The target is a DUF4325 domain-containing protein from a Chloroflexota bacterium.

Target sequence: MDIALQAEPLYKDGSRSAGAQFAARLMAYLSESPDNRVVIDFSGVRTLGTGFADEAFGRLFLRLGAATFLSQLTFSNATRTVAASIDRAITMRVDSGASPEQFNNKVDS

Starting antibody Fv, heavy chain (HC) and light chain (LC), each numbered sequentially: VH: QVQLVQSGAEVKKPGSSVKVSCKASGYDILFFNFNWVRQAPGQGLEWIGQINTRDDKINYNAKFQGRVTITVDKSTTTAYMELSSLRSEDTAVYFCAGNFPRISNNFSNYWGQGTTVTVSS VL: DIQMTQSPSSLSASVGDRVTITCKASQDVDEYLAWYQQKPGKAPKFLIYYIDIPYWGVPDRFSGSGSGTDFTLTISSLQPEDFATYFCQQVEDYPFTFGQGTKLEIK

A model of the two together, with the target as the first chain:
Amino acid sequence: MDIALQAEPLYKDGSRSAGAQFAARLMAYLSESPDNRVVIDFSGVRTLGTGFADEAFGRLFLRLGAATFLSQLTFSNATRTVAASIDRAITMRVDSGASPEQFNNKVDS
Amino acid sequence: QVQLVQSGAEVKKPGSSVKVSCKASGYDILFFNFNWVRQAPGQGLEWIGQINTRDDKINYNAKFQGRVTITVDKSTTTAYMELSSLRSEDTAVYFCAGNFPRISNNFSNYWGQGTTVTVSS
Amino acid sequence: DIQMTQSPSSLSASVGDRVTITCKASQDVDEYLAWYQQKPGKAPKFLIYYIDIPYWGVPDRFSGSGSGTDFTLTISSLQPEDFATYFCQQVEDYPFTFGQGTKLEIK
Repeated sequence: MDIALQAEPLYKDGSRSAGAQFAARLMAYLSESPDNRVVIDFSGVRTLGTGFADEAFGRLFLRLGAATFLSQLTFSNATRTVAASIDRAITMRVDSGASPEQFNNKVDS
Repeated sequence: QVQLVQSGAEVKKPGSSVKVSCKASGYDILFFNFNWVRQAPGQGLEWIGQINTRDDKINYNAKFQGRVTITVDKSTTTAYMELSSLRSEDTAVYFCAGNFPRISNNFSNYWGQGTTVTVSS
Repeated sequence: DIQMTQSPSSLSASVGDRVTITCKASQDVDEYLAWYQQKPGKAPKFLIYYIDIPYWGVPDRFSGSGSGTDFTLTISSLQPEDFATYFCQQVEDYPFTFGQGTKLEIK
């Protein structure tokens, strides 16, 4: 399955709830078979809203698990800004409620 | 929360080997890149090598080629670095560091606490 | 191997000062440049990656800039907790080399 994200109505909406609906669509497809693959093309995508990125990718990473997410989902043509937005979304979910207080404690320990 | 917890300090004789462990915990991190970095007393950081758990590729700094072996036990999510033929100049703090490769590329945003290895006669 | 050269090797500054640390690569490292802060007896702390993107929770006073082979870490208003050693690292090509470090001392 190939997705041109710039053209996706849920991306154009950009809300947190649109991100959750996008994740639900990916989850349904990716969970049915280990042979299912999704390529998301980020051409023309300059930014991701924080809520959209959190729901579409951060929560999706937790729900699929690293093995499924990293083996069955591919990103192409992401700028460094977009790549960092996805990384932040995943990292915040993996670190469970990351905050300035939690960040400082994590870094110091 | 992702945490990297390393094995305890070691005191070794020249010519022996040391094996440092780095247990990753928090979530499913099976496709986690593990890097090993050392720091001699009063010195800078020196990259030793990496295992990329996505494709199982291992890359060593040529300075350590032939003396270092990096492995991972995916069932326990524990990385290991073994350095053989130890010399006094191998005295250092050894860090493991890691990242999720698709998203963070090769940047190391998680660090273990370090393991002091002292090589003395 | 890509050689990373930092300058200065050490500097002293006062609280509130603007501090600039430079890092030069022997080859183009594209966007694959990171900065770390390390306090004595601690592991390095991830500050900035992709040249100029701060990691989550890093204070706004830390910024990165540069391109290709020439990179800069700036602390816009030095705080007492910023005294540390700072390292750059390239992750463009193996081995992933670090700069030799810049020790920042607060007067």

Every structure here, and every change in binding, is a prediction rather than a measurement.

We begin with HC p.Phe31Val, which is predicted to be neutral. In CDR-H1, the phenylalanine rests against target Ala67 and Leu70, while the smaller valine reaches only Leu70. That hydrophobic contact seems to be enough here. The starting design remains the parent, the best so far, on which we build.

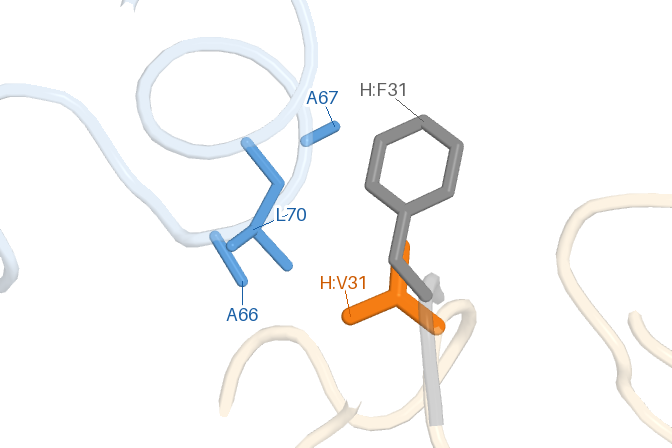
HC p.Phe31Val beside target Ala66, Ala67 and Leu70, with the old side chain gray, the new one orange and the target residues blue. The close-ups each come from a single predicted structure, whose polar contacts are dashed; the text goes by what most predictions agree on, which may be fewer bonds.

With HC p.Arg54Ile, the modelled interaction stays about the same. The CDR-H2 arginine donates a hydrogen bond to the backbone of target Leu70. Isoleucine cannot do that and finds no lasting contact, and the pose shifts. The bond therefore looks dispensable, but we gain nothing and keep the parent.

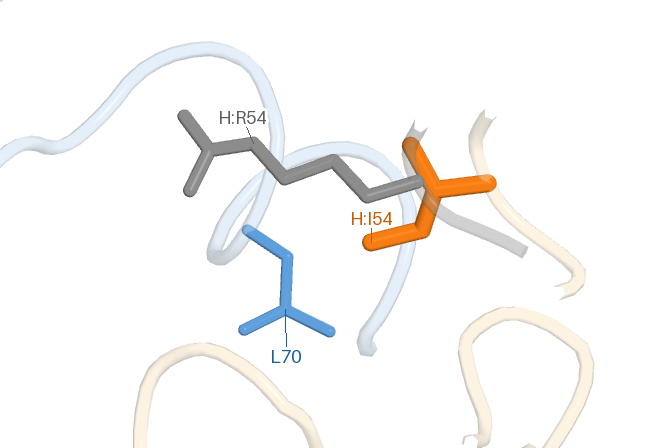
HC p.Arg54Ile next to target Leu70.

Now take HC p.Asp28Ala + HC p.Phe31Trp + LC p.Tyr50Asp. This design is far inferior by the score, and we drop it. In the parent, HC Asp28 and Phe31 cover target Ala66, Ala67 and Leu70, while LC Tyr50 lies against target Arg80 and hydrogen-bonds to it. The variant cannot be placed reliably, so its contacts cannot tell us which replacement is responsible.

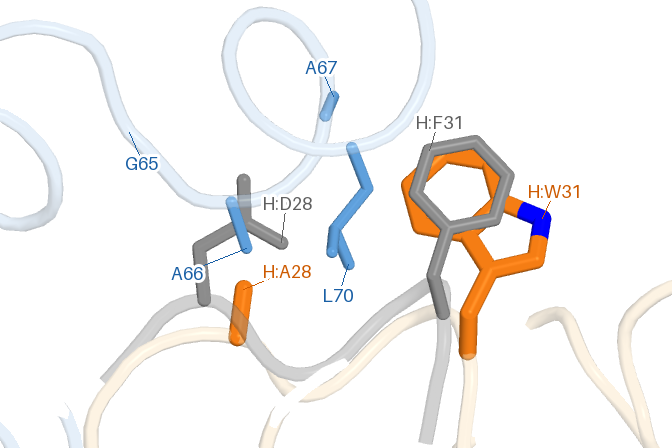
HC p.Asp28Ala + HC p.Phe31Trp with target Gly65, Ala66, Ala67 and Leu70.

HC p.Ile103Leu + LC p.Tyr49Ser + LC p.Ile51Leu is predicted to be deleterious. In CDR-H3, Ile103 nestles among target Phe75, Ile86, Asp87 and Ile90. LC Tyr49, a framework residue, meets target Ala84 and hydrogen-bonds to Asp87, whereas LC Ile51 has no regular partner. Serine may be too short to replace the tyrosine, but without a trustworthy pose that is a guess.

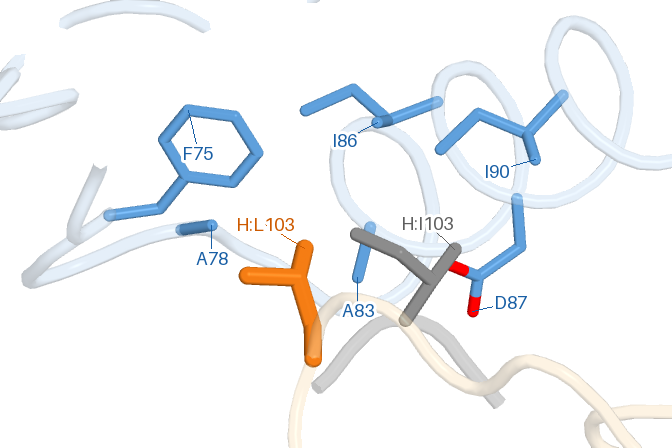
HC p.Ile103Leu among target Phe75, Ala78, Ala83, Ile86, Asp87 and Ile90.

For HC p.Phe100Trp + HC p.Ile103Leu + LC p.Tyr49Arg, the modelled interaction gets weaker. Besides revisiting HC 103 and LC 49, this design enlarges the CDR-H3 ring that sits on target Phe61 and Val94. Again no dependable pose emerges. The leucine is shared with the previous design, but neither isolates it. The parent stands.

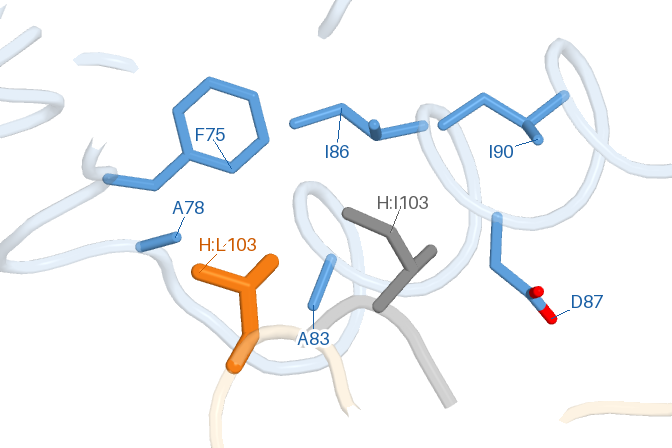
HC p.Ile103Leu, laid onto the parent's pose, with target Phe75, Ala78, Ala83, Ile86, Asp87 and Ile90.

Next is HC p.Leu30Ile + HC p.Arg54Phe + HC p.Pro101Val, which is superior by the score. HC positions 30 and 101 have no persistent contact in the parent; now Ile30 meets target Ala67 and Val101 grazes target Leu70. HC Phe54 trades the backbone hydrogen bond for packing against target Ser71, and HC Phe100 also reaches target Leu70. Broader nonpolar coverage of this helix plausibly helps, though no single replacement can claim the credit. This becomes the parent.

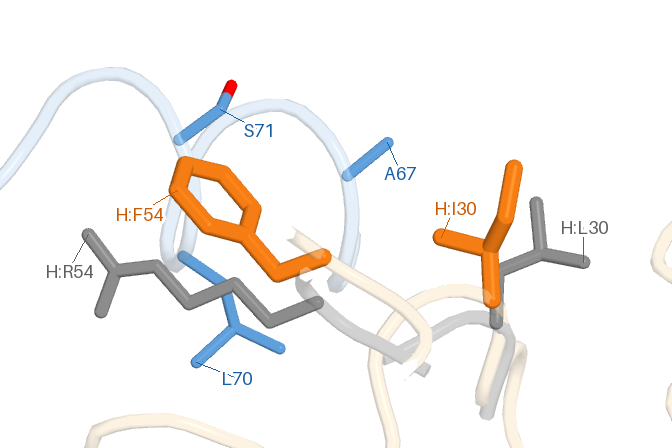
HC p.Leu30Ile + HC p.Arg54Phe with target Ala67, Leu70 and Ser71.

HC p.Val101Met + HC p.Arg102Tyr + LC p.Glu31Ala is predicted to be strongly deleterious. HC Met101 reaches target Asp87 and Thr91, but HC Tyr102 only brushes the surface, giving up arginine's hydrogen bond to the target Leu70 backbone. In CDR-L1, alanine scarcely reaches target Arg80, where glutamate had packed. Contacts with target Ala66 and Ser71 also go, and the losses apparently outweigh the gains.

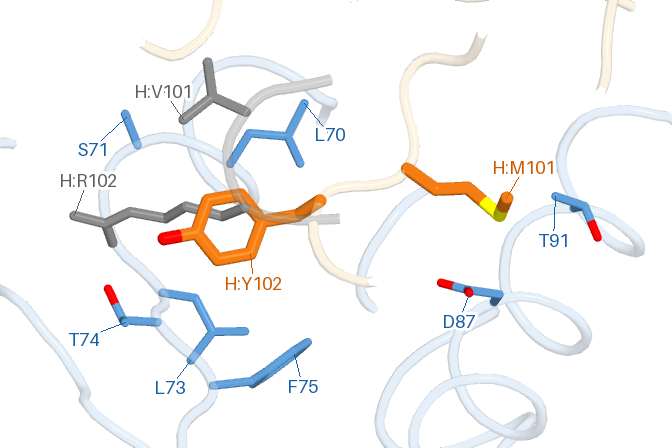
HC p.Val101Met + HC p.Arg102Tyr with target Leu70, Ser71, Leu73, Thr74, Phe75, Asp87 and Thr91.

On the same parent, HC p.Arg102Ile + HC p.Ile103Phe + LC p.Glu31Tyr is inferior by the score. HC Ile102 exchanges the backbone bond for contact with target Ile90, and HC 103 moves from target Leu70 and Asp87 to Phe75, Ala83 and Ile86. These look like reasonable hydrophobic matches. However, LC Tyr31 meets target Arg80 without a complementary charge, and CDR-H1 loses contacts with target Leu62 and Ala66. Either could be the cost.

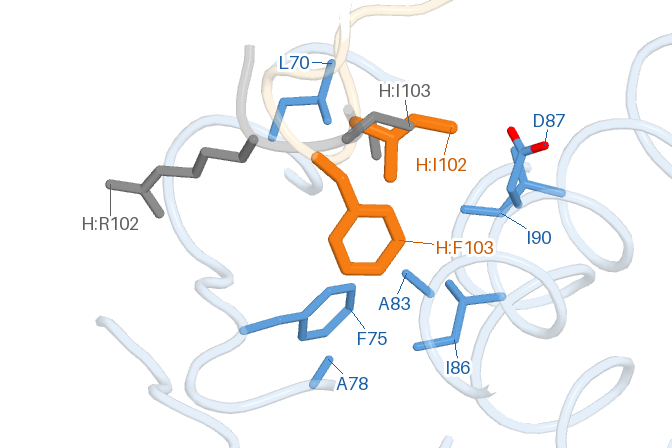
HC p.Arg102Ile + HC p.Ile103Phe with target Leu70, Phe75, Ala83, Ile86, Asp87 and Ile90.

With HC p.Val101Tyr + HC p.Ile103Tyr + HC p.Tyr110Ser, the modelled interaction gets much weaker. The parent's HC Tyr110 both leans on target Asp95 and hydrogen-bonds to it. Shortening it while adding bulky rings near target Leu70 may disrupt the fit of CDR-H3, although the new pose is too uncertain to say.

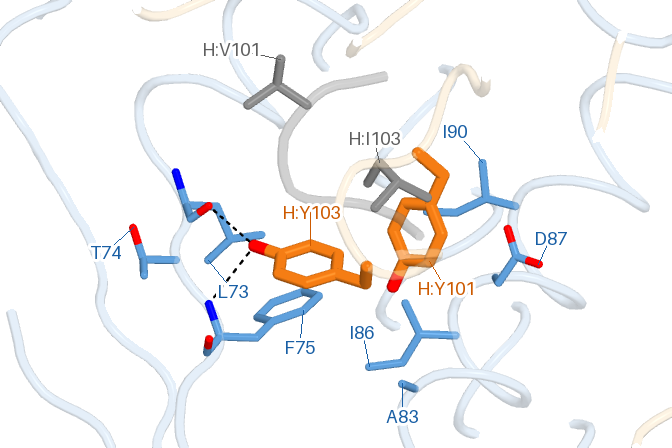
HC p.Val101Tyr + HC p.Ile103Tyr with target Leu73, Thr74, Phe75, Ala83, Ile86, Asp87 and Ile90.

HC p.Phe31Ile + HC p.Phe100Leu + HC p.Ser104Pro is predicted to be deleterious. In a shifted pose, HC Ile31 keeps target Leu70 and swaps Ala67 for Ala66. HC Leu100 holds target Val94 but lets go of Phe61 and Leu70. Proline, which has no hydrogen to donate, loses the bond from HC Ser104 to target Asp87. Any of these might matter, and the parent is unchanged.

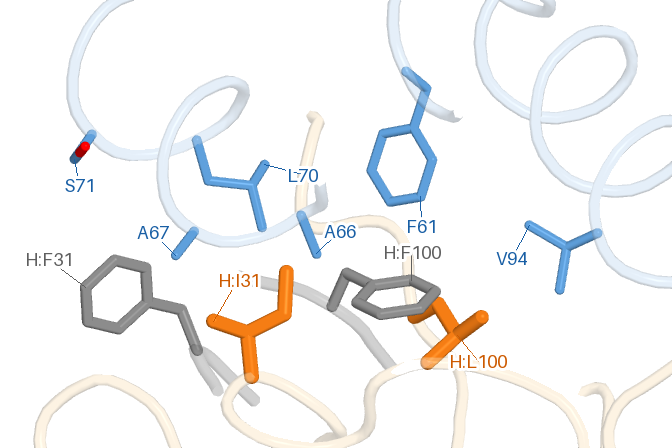
HC p.Phe31Ile + HC p.Phe100Leu with target Phe61, Ala66, Ala67, Leu70, Ser71 and Val94.

HC p.Phe31Val returns on the current parent and is about level by the score. As before, valine keeps target Leu70 and gives up Ala67. HC Tyr27, Asp28 and Phe100 lose contacts too, so not every contact in a model need carry much weight. We retain phenylalanine.

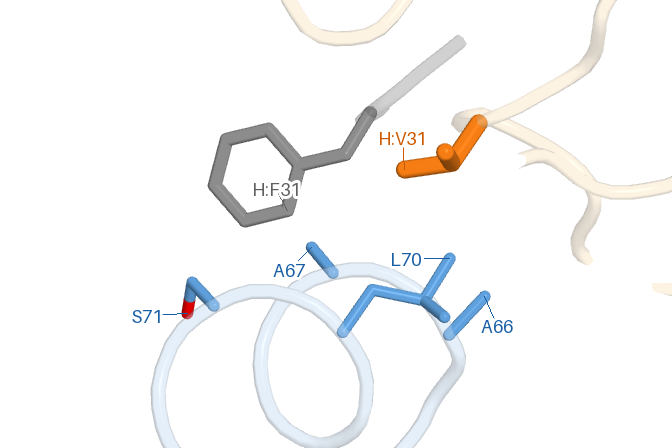
HC p.Phe31Val with target Ala66, Ala67, Leu70 and Ser71.

With HC p.Ile103Phe alone, the modelled interaction gets stronger. Where isoleucine touches target Leu70 and Asp87, the ring lies against Ile86 and Asp87. The pose adjusts, bringing HC Phe31, Phe54 and Phe100 onto target Ala66, Leu70 and Ile90, respectively, while some other CDR-H1 contacts lapse. A larger hydrophobic side chain seems to suit this patch, which suggests that its companions caused the earlier setback. We adopt this as the parent.

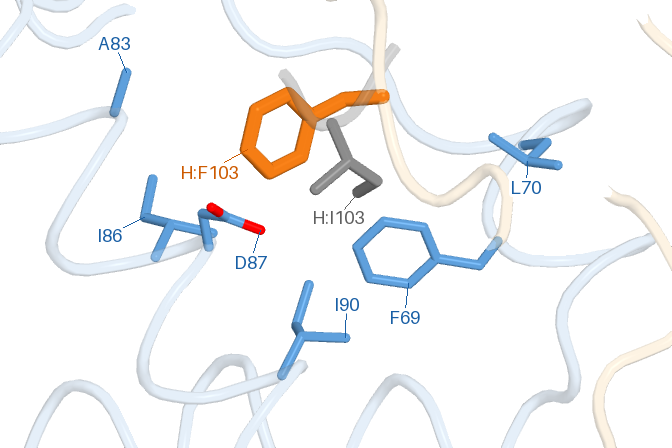
HC p.Ile103Phe among target Phe69, Leu70, Ala83, Ile86, Asp87 and Ile90.

By the score, HC p.Phe100Leu + HC p.Asn106Thr + LC p.Tyr55Arg is far inferior. HC Phe100 spans target Phe61, Ile90, Thr91 and Val94, whereas leucine retains only Phe61. HC 106 makes no stable contact either way. In CDR-L2, arginine replaces a faint touch on target Thr91 with a salt bridge to Asp95. The binder shifts, and the new charge pair apparently cannot offset the lost packing.

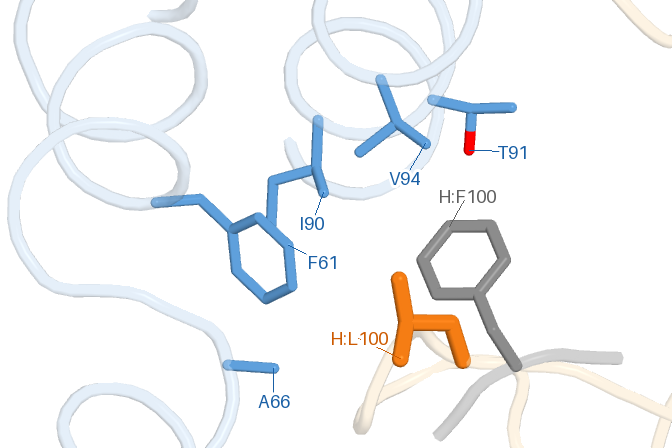
HC p.Phe100Leu with target Phe61, Ala66, Ile90, Thr91 and Val94.

HC p.Arg102Ile + LC p.Glu31Tyr + LC p.Tyr55Arg is predicted to be strongly deleterious. In this parent, HC Arg102 forms a salt bridge with target Asp87, as LC Glu31 does with target Arg80. Both disappear as the pose moves, although HC Ile102 finds target Leu70 and Ile90, and LC Tyr31 still touches Arg80. LC Arg55 again pairs with target Asp95. Each LC replacement has now recurred in an inferior design, which is suggestive but not proof.

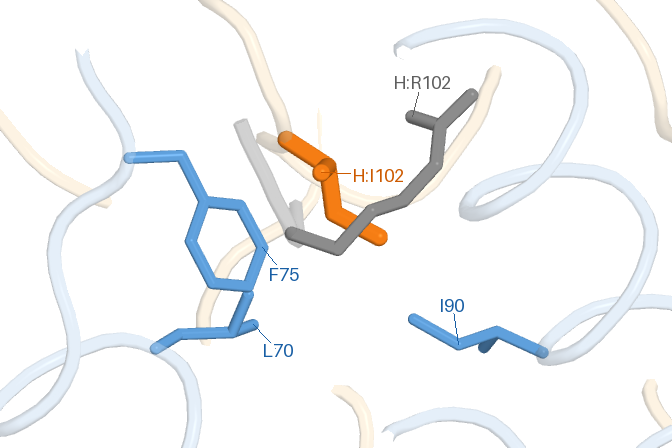
HC p.Arg102Ile, with the parent laid onto the new pose, beside target Leu70, Phe75 and Ile90.

Under HC p.Phe31Ile + HC p.Asn109Thr + LC p.Glu92Asn, the modelled interaction gets much weaker. HC 31 comes away from target Ala66, Ala67 and Leu70, HC 109 loses a glancing contact with target Asp87, and LC 92 remains unengaged. The altered pose also breaks the bridge from HC Arg102 to target Asp87, so the damage may come from the wider rearrangement.

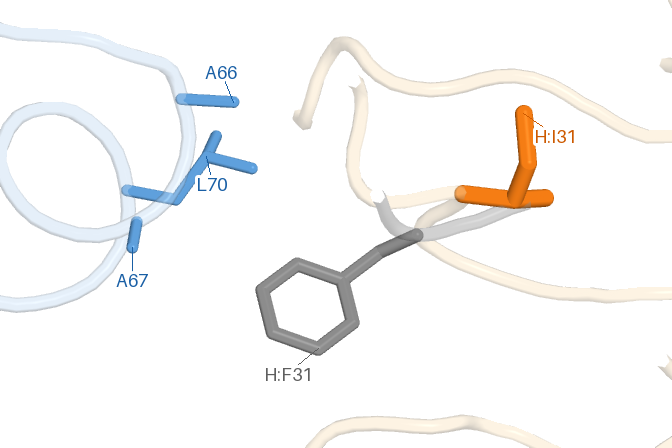
HC p.Phe31Ile with target Ala66, Ala67 and Leu70.

Consider HC p.Phe31Val + HC p.Phe103Gln + HC p.Asn109Arg, which is far inferior by the score. In a changed pose, HC Val31 still covers target Ala66 and Leu70, and HC Arg109 gains a salt bridge to target Asp87 and a hydrogen bond to Thr91. But polar HC Gln103 leaves target Ile86 and Asp87 and merely skims Thr74. Since valine was tolerated earlier, losing the ring at HC 103 is a plausible cause, though it is not isolated.

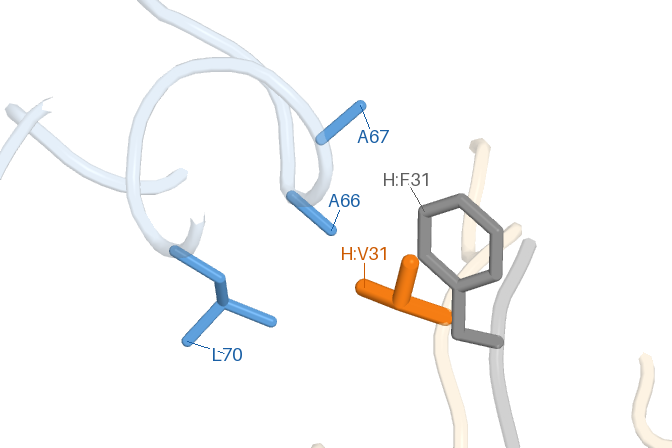
HC p.Phe31Val beside target Ala66, Ala67 and Leu70.

On its own, HC p.Phe100Leu is predicted to be deleterious. Leucine stays on target Val94 but gives up Phe61, Ile90 and Thr91, and as the binder moves, HC Arg102 also leaves target Phe61. In this setting the broad ring seems to fill the space better, so we keep the parent.

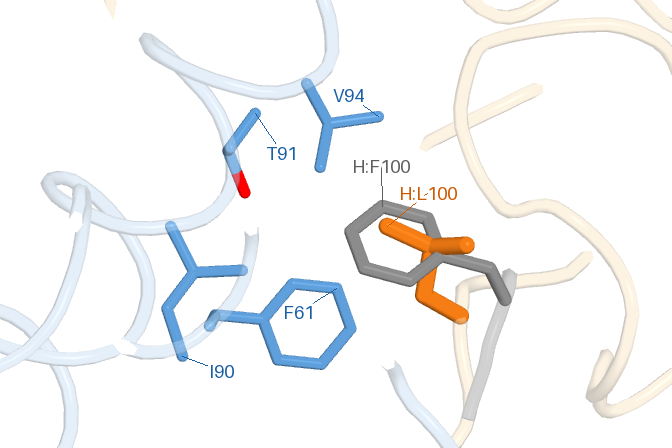
HC p.Phe100Leu with target Phe61, Ile90, Thr91 and Val94.

Now take HC p.Phe100Leu + HC p.Arg102Ile + HC p.Asn106Thr. This design is superior by the score, and we keep it. The pose holds, with HC Leu100 on target Thr91 and Val94. HC Ile102 gives up the salt bridge but stays against target Ile90, and HC Thr106 has no lasting partner. Meanwhile HC Gln1, Tyr27 and Phe103 gain packing on target Asp95, Val94 and Phe75, respectively. Because leucine alone is unfavorable, one or both companions presumably let the loop settle differently.

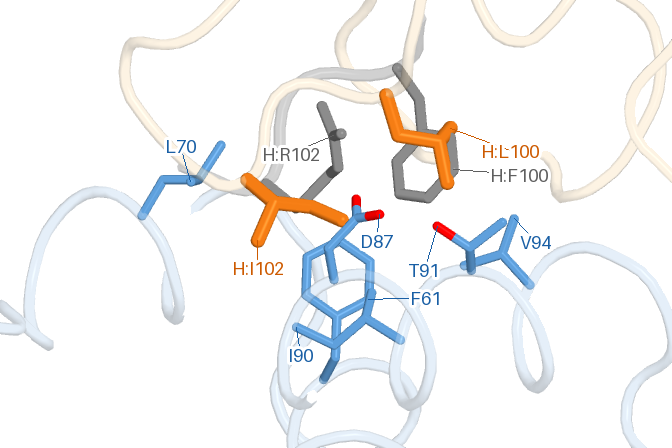
HC p.Phe100Leu + HC p.Arg102Ile with target Phe61, Leu70, Asp87, Ile90, Thr91 and Val94.

That design is the best overall, far superior to the start by the score, with a confidently predicted interface. Its LC is unchanged, and its HC carries p.Leu30Ile + p.Arg54Phe + p.Phe100Leu + p.Pro101Val + p.Arg102Ile + p.Ile103Phe + p.Asn106Thr.

Its sequence: VH: QVQLVQSGAEVKKPGSSVKVSCKASGYDIIFFNFNWVRQAPGQGLEWIGQINTFDDKINYNAKFQGRVTITVDKSTTTAYMELSSLRSEDTAVYFCAGNLVIFSNTFSNYWGQGTTVTVSS VL: DIQMTQSPSSLSASVGDRVTITCKASQDVDEYLAWYQQKPGKAPKFLIYYIDIPYWGVPDRFSGSGSGTDFTLTISSLQPEDFATYFCQQVEDYPFTFGQGTKLEIK

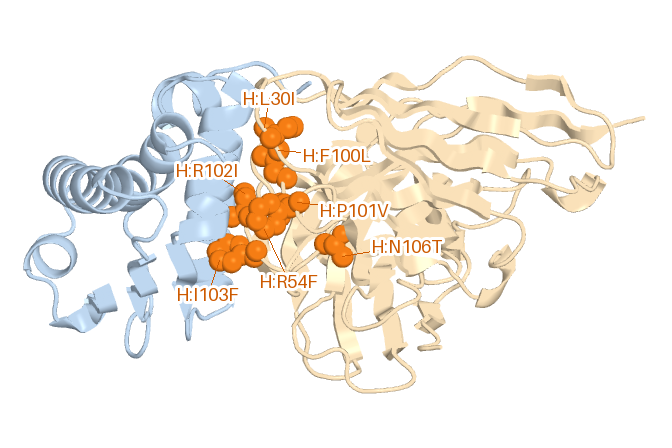
The whole complex, with the target pale blue, the binder pale orange and side chains that differ from the start as orange spheres.

So what does this target want? The predictions favor a hydrophobic CDR-H3, with HC Phe103 against target Phe75, Ala83 and Ile86 as the best-isolated gain. Beside it, aliphatic residues at HC 100 to 102 cover target Leu70, Ile90, Thr91 and Val94, and are best judged as a set. Nonpolar side chains at HC 31 and 54 also meet target Leu70, although both positions show some tolerance.

Around this core, the models favor keeping polar partners: acidic LC Glu31 and Asp52, along with LC Tyr50, for target Arg80; LC Tyr49 for target Asp87; and HC Tyr110 for target Asp95. They disfavor shrinking HC Phe100 by itself, as well as the combinations that remove those partners, put a polar group at HC 103, or add a salt bridge while sacrificing hydrophobic packing.